# Fitting a minibinder to a HIT family protein

The site on this histidine triad (HIT) family protein from Pseudomonadota poses a mixed chemical problem. Nonpolar helical surfaces lie beside charged and polar side chains, and an 83-residue helical minibinder has to sit against both.

Target sequence: MSSALSLESPAVLKHIDIYQTLINRMAANSAACKQWAITLVSAILVFALEKGSAEAAAVAVIPVFMFYFLDTYYLSLERKFRGAYSSFLDKLHGSTLNINELYRVTVDRKLPTNFLSALLSWSVWPFYLGMMGLALLGVIW

Starting binder sequence: MSEEEKMLKAALINRIFLKMAEYFNGLNAGERLREAEALRRKYPENAGYAEQVREMYEGHGRRREELYPQIMALAQALKEVMQ

Predicted complex (target, then binder):
């Protein structure tokens, strides 16, 4: 008998807030990945410059790859939560939502196409390509 | 290349990437806005979410307009230092 939940029910409003919080958190995590990549690559390249070592500079490639994939992961999660939010609203307005769905967040697990799509996102790959270029310039300088 | 020139190059590169990071975050905000506006049309009572996303996108939009000339100016300064 949960299919007649009110749009203004406290449980429904709380569930909406949870989706919005998760979406915003994933976007913030993605932005943080870029900040950490800049910080770590810069620190490694400064260290390599002080040592005069191309091998030390090459270590910067590691955080570029690490944060590229992590940023992609957070973007893919953000997109999944956005899709889950849309699906939740469809069920809510179609009166097919049951009360068990108010206690959990359900996401579509269609990996790897969701991850691959995020990997090729214009909000992600051009930044990390630039960071990789910087790291490689440090090696050949 | 003097120590002073190395520090200037590093600072310029760091500033360029910080502004590029903000620029690319704005592109994701645009994607979110398109979806939020579609949801608003479908479910008008859900306008609060769409308004939140629109405010964020417009902030990034104004930032992108400010960021592009800032990035270009920093790139020109870096080019001059590298000569």
């Amino acid at each position: 008998m949960s299919s007649a939940l009110s749009l203004e029910s406290p449980a429904v409003l709380k569930h909406i807030d949870i989706y919005q919080t998760l979406i915003n958190r994933m976007a913030a995590n993605s932005a943080a990945c870029k900040q950490w990549a800049i910080t770590l690559v810069s620190a490694i390249l400064v260290f390599a410059l002080e040592k005069g070592s191309a091998e030390a500079a090459a270590v910067a490639v590691i955080p570029v790859f690490m944060f590229y994939f992590l940023d992609t992961y957070y973007l893919s999660l953000e997109r999944k939560f956005r899709g889950a939010y849309s699906s939740f609203l469809d069920k809510l307005h179609g009166s097919t939502l049951n009360i068990n769905e108010l206690y959990r967040v359900t996401v579509d697990r269609k990996l790897p196409t969701n991850f691959l799509s995020a990997l090729l996102s214009w909000s992600v790959w051009p930044f990390y390509l630039g960071m990789m270029g910087l790291a490689l310039l440090g090696v050949i300088w | 290349m003097s120590e002073e020139e190395k520090m200037l190059k590093a600072a310029l590169i760091n500033r360029i990437f910080l502004k590029m990071a903000e620029y690319f975050n704005g592109l994701n905000a645009g994607e979110r806005l398109r979806e939020a506006e579609a949801l608003r049309r479908k479910y008008p009572e859900n306008a609060g979410y769409a308004e939140q996303v629109r405010e964020m996108y417009e902030g990034h939009g104004r930032r992108r307009e400010e960021l592009y000339p800032q990035i270009m100016a920093l790139a020109q300064a870096l080019k001059e230092v590298m000569q």

All structures, and all verdicts on whether binding rises, falls or holds, are computed rather than measured. Each variant is compared with the parent, the best design so far, and its edit is carried forward only if it ranks better.

## 1. F24R

Q: Claim: the F24R variant is a better predicted binder than the parent. Agree or disagree?

A: Disagree; it is predicted to bind far worse. In the parent, F24 on helix 1 rests against target S123, P126 and F127. The arginine variant cannot be placed reliably, so its contacts are unknown, but a charge probably suits this largely nonpolar patch poorly.

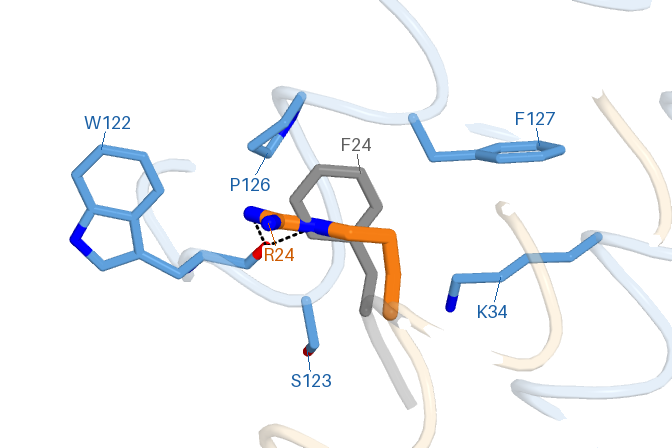
F24R near target S123, P126 and F127, with the old side chain gray, the new one orange and target residues blue. Here and below, any dashes link polar atoms that lie close in one sampled model; the text counts only contacts that most of the models share.

## 2. N28F

Q: Is predicted binding diminished in the N28F variant?

A: Yes, greatly. N28, on binder helix 1, hydrogen-bonds to target E78. Phenylalanine instead lies against target S123, with a backbone hydrogen bond, while binder F24 loses contact with target F127. The bulky ring may disturb the neighbouring packing.

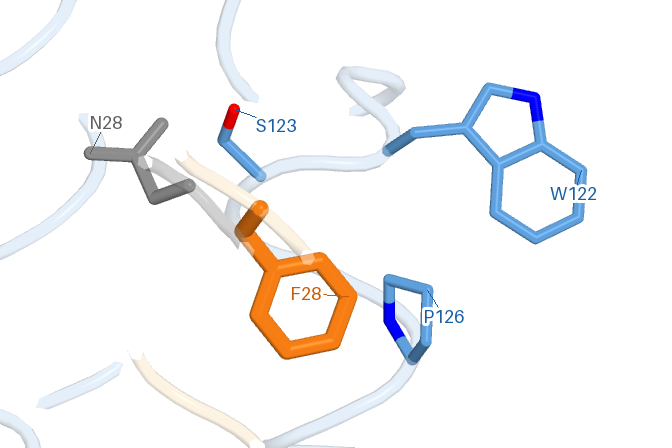
N28F near target W122, S123 and P126, with the old binder overlaid on the new pose.

## 3. F17K

Q: Tell me whether F17K affects how the binder binds the target.

A: It seems to: predicted binding weakens. From binder helix 1, F17 touches target I38, F127, G130, M131 and L134. Lysine adds a hydrogen bond to target S42 but gives up F127 and G130. That bond probably cannot repay the cost of putting a charge among nonpolar groups.

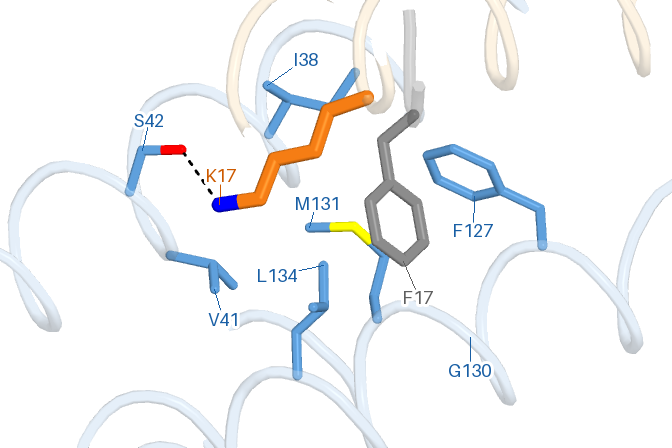
F17K among target I38, S42, F127, G130, M131 and L134.

## 4. F24D

Q: Claim: F24D improves on the parent's predicted binding. Agree or disagree?

A: Disagree; computed binding is worse. Aspartate trades the ring's contacts with target S123, P126 and F127 for one with target K34, which loses its hydrogen bond to binder N25. With either charge faring poorly, this position appears to need nonpolar packing.

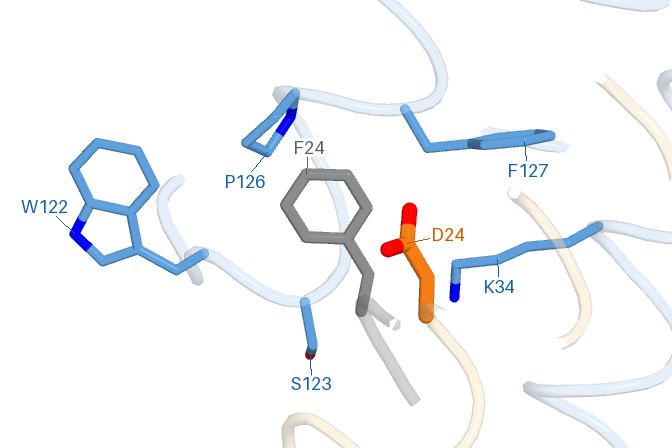
F24D near target K34, S123, P126 and F127.

## 5. Y49I

Q: Is binding to the target diminished in the Y49I variant?

A: No, it is predicted to stay about the same. Y49, on binder helix 2, contacts target Q20 and Y85, whereas isoleucine meets target L89. Hydrogen bonds also shift: binder N28 and N46 gain them with target R82 and H93, respectively, and binder R32 loses one with target N24. These exchanges may balance out.

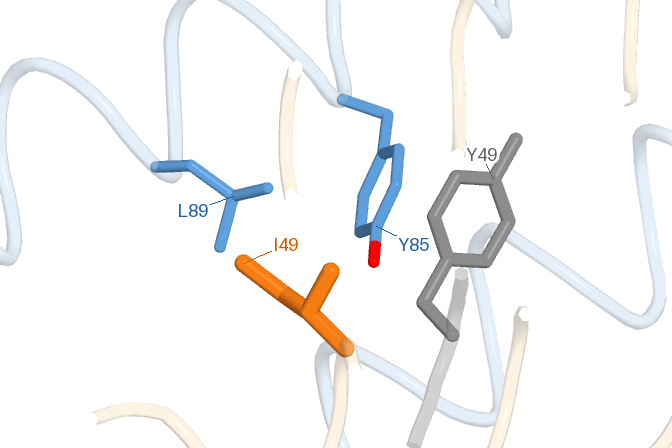
Y49I near target Y85 and L89, with the old binder overlaid on the new pose.

## 6. M56E

Q: Tell me whether M56E affects binding to the target.

A: It seems to: predicted binding improves, and this variant becomes the parent. Neither methionine nor glutamate at this helix 2 position keeps a lasting contact with the target. Elsewhere, binder K9 settles against target L49 and G138 and hydrogen-bonds to the G138 backbone, while binder F17 loses target F127 and G130. The effect may be indirect; local contacts do not explain it.

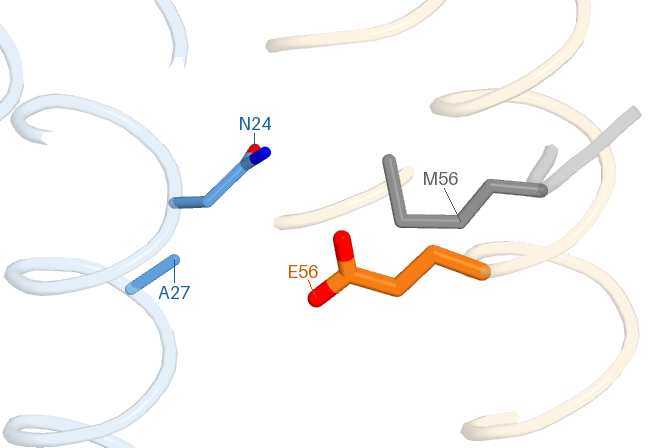
M56E with target N24 and A27.

## 7. K6R

Q: Claim: the K6R variant is expected to bind better than the parent. Agree or disagree?

A: Disagree; the prediction is about equal. Both side chains reach from binder helix 1 to target L49, and arginine also touches target E50. Being long and positively charged, the two seem interchangeable here.

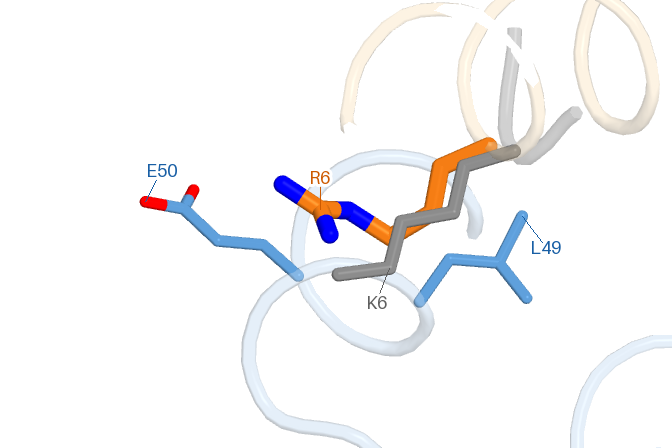
K6R beside target L49 and E50.

## 8. F17I

Q: Is computed binding diminished in the F17I variant?

A: Yes, sharply. In this parent, F17 contacts target I38, V41, M131 and L134. Isoleucine misses V41, and binder K6 loses target L49. Nonpolar character alone seems insufficient, so the ring's reach and flat shape probably matter.

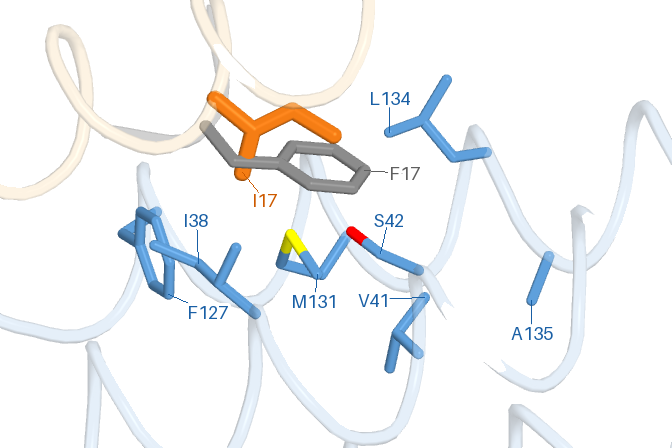
F17I among target I38, V41, M131 and L134.

## 9. I13W

Q: Tell me whether I13W changes the binder's hold on the target.

A: It seems to: modelled binding weakens. I13, on binder helix 1, sits against target L45 and L134. Tryptophan adds target V41, S42 and M131, and binder F17 regains target F127 and G130. However, binder K9 loses target L49 and G138, including the backbone hydrogen bond. The larger side chain may shift the helix at K9's expense.

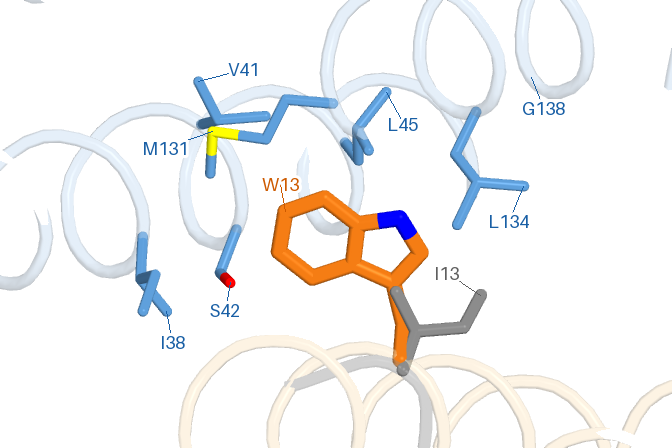
I13W among target V41, S42, L45, M131 and L134.

## 10. E56W

Q: Claim: E56W makes a better predicted binder than the parent. Agree or disagree?

A: Disagree; it is expected to bind worse. Tryptophan reaches target A27 and A28, where glutamate has no lasting partner. Binder F17 regains target F127 and G130, but binder K6 and K9 both lose target L49. The added bulk may again loosen the seating of the start of helix 1.

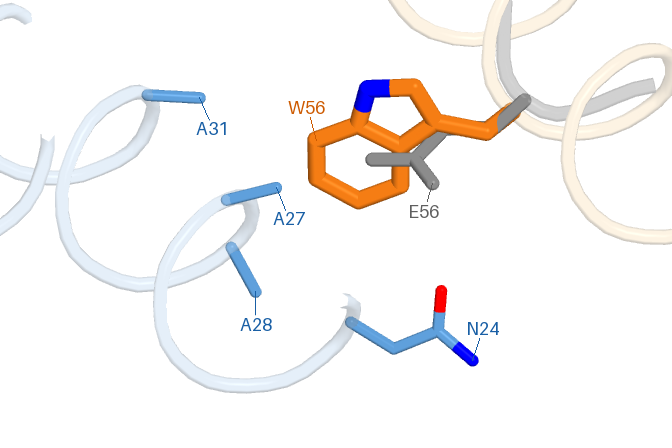
E56W near target N24, A27, A28 and A31.

## 11. N46V

Q: Is binding diminished in the N46V variant?

A: No, predicted binding is essentially unchanged. N46, in a binder loop, hydrogen-bonds to target Y85, while valine only grazes target Y85 and L89. The bond appears dispensable, perhaps because water can replace it.

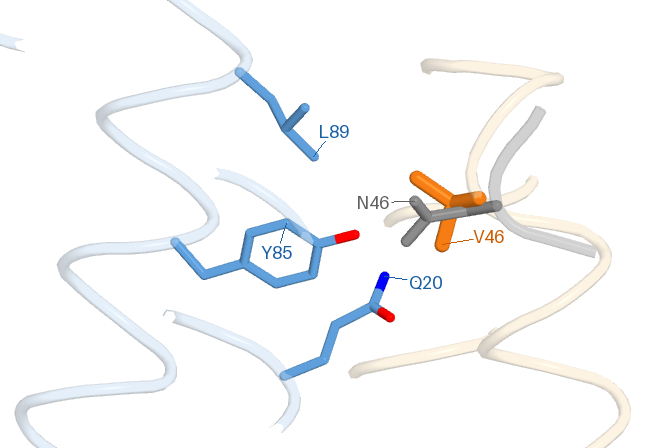
N46V near target Q20, Y85 and L89.

## 12. N28G

Q: Tell me whether N28G affects predicted binding.

A: It doesn't appear to. Glycine gives up the hydrogen bond to target E78 and merely brushes target S123. This suggests that the N28F penalty comes from accommodating the ring more than from losing that bond.

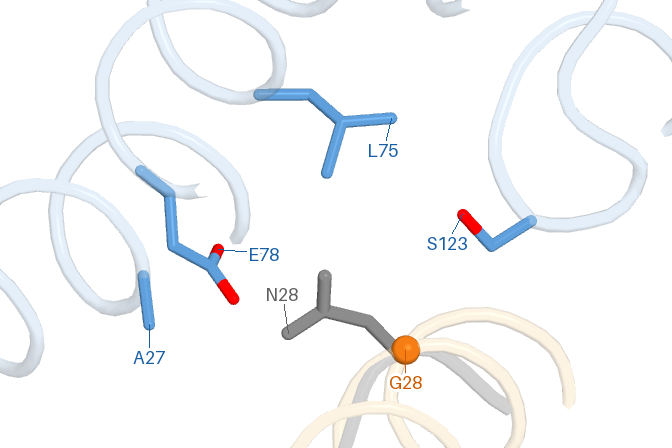
N28G near target L75, E78 and S123.

## 13. N46F

Q: Claim: the N46F variant is modelled to bind better than the parent. Agree or disagree?

A: Disagree; the two are predicted to be about equal. Phenylalanine exchanges the hydrogen bond to target Y85 for packing against target L7 and L89. Meanwhile, binder L39 loses target Y85 and S86, and binder Y49 loses Y85 too. The gains may simply offset the losses.

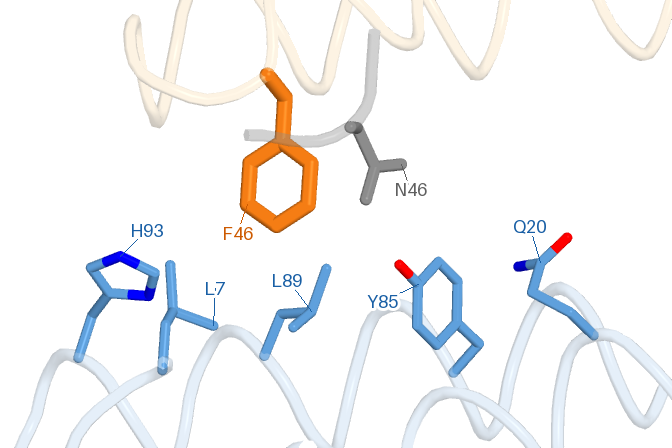
N46F near target L7, Y85 and L89.

## 14. F17K

Q: With M56E now in the parent, does F17K diminish binding?

A: Yes, predicted binding falls steeply. Lysine keeps the ring's contacts with target I38, M131 and L134 but loses V41, and this time forms no hydrogen bond to target S42. Binder K9 also loses target L49 and its bond to the target G138 backbone. Binder E3 no longer sits near the like charge of target E50, but any relief seems too small to make up for the missing ring.

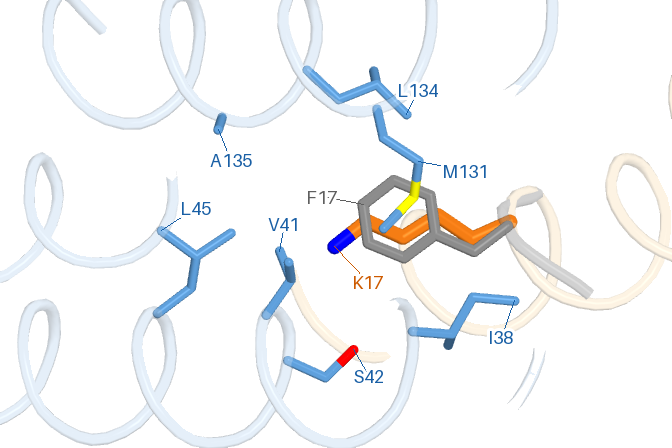
F17K among target I38, V41, S42, M131 and L134.

## 15. K19Y

Q: Tell me whether K19Y affects how the binder binds the target.

A: It seems to: computed binding improves, and the edit joins M56E in the parent. Neither residue at this helix 1 position touches the target consistently. Binder K6 gains a salt bridge with target E50, while binder L27 loses target S123. The bridge may help, but the contacts do not show how tyrosine would promote it.

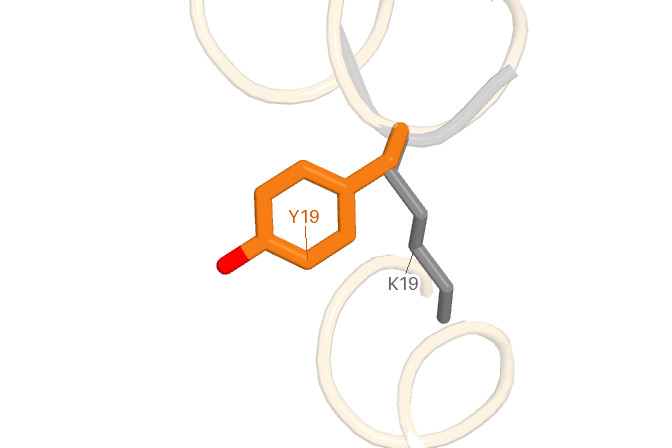
K19Y, with no target residue near enough to be drawn.

## 16. R32Y

Q: Claim: the R32Y variant is a better predicted binder than the parent. Agree or disagree?

A: Disagree; computed binding is about equal. R32, on binder helix 1, lies against target E78 and R82 and forms a salt bridge with E78. Tyrosine loses the bridge and rests on target I23 and R82. That arginine also gains a hydrogen bond with binder N28 and loses its packing with binder E31. The new contacts may substitute for the old.

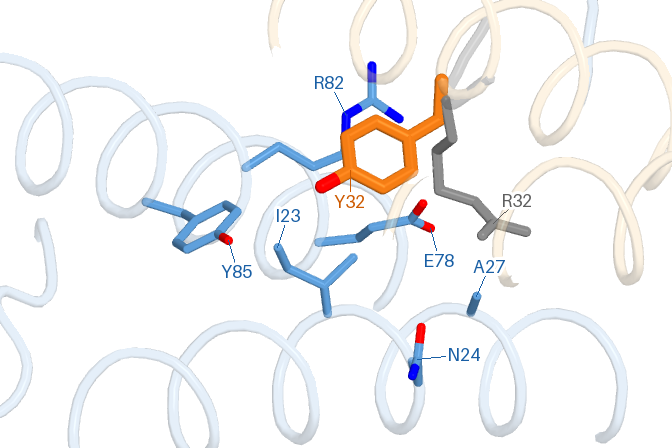
R32Y near target I23, E78 and R82.

## What the target wants

The best design carries M56E and K19Y. It is predicted to bind far better than the start, and its interface is modelled with confidence.

Final binder sequence: MSEEEKMLKAALINRIFLYMAEYFNGLNAGERLREAEALRRKYPENAGYAEQVREEYEGHGRRREELYPQIMALAQALKEVMQ

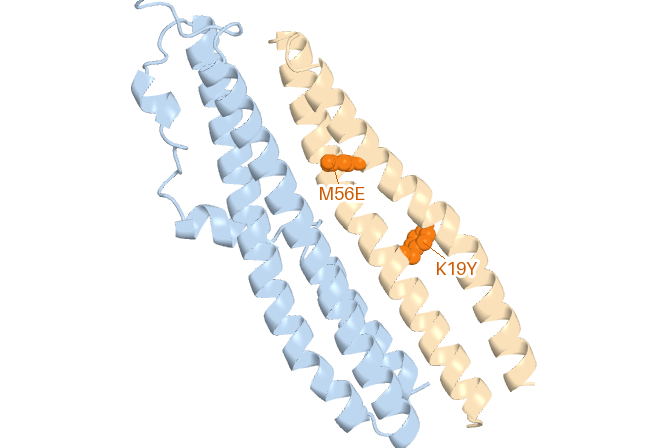
The final complex, with the target pale blue, the binder pale orange and the edited side chains Y19 and E56 as orange spheres.

The predictions favor a nonpolar face on binder helix 1: phenylalanine at 17 against target I38, V41, M131 and L134, phenylalanine at 24 against target S123, P126 and F127, and the smaller isoleucine at 13 against target L45 and L134. Nearby, they favor long, positive side chains at binder 6 and 9, beside target L49, E50 and G138.

The more polar region appears forgiving. Binder E31 and E35 pair with target R82, and binder K42 with target D90, though these positions are untested. Binder 32, 46 and 49 accept the substitutions tried without clear gain. Away from direct contact, the predictions prefer tyrosine at 19 and glutamate at 56.

They disfavor lysine or isoleucine at binder 17, either charge at 24, and bulky rings at 13, 28 or 56, even where those rings make new contacts with the target.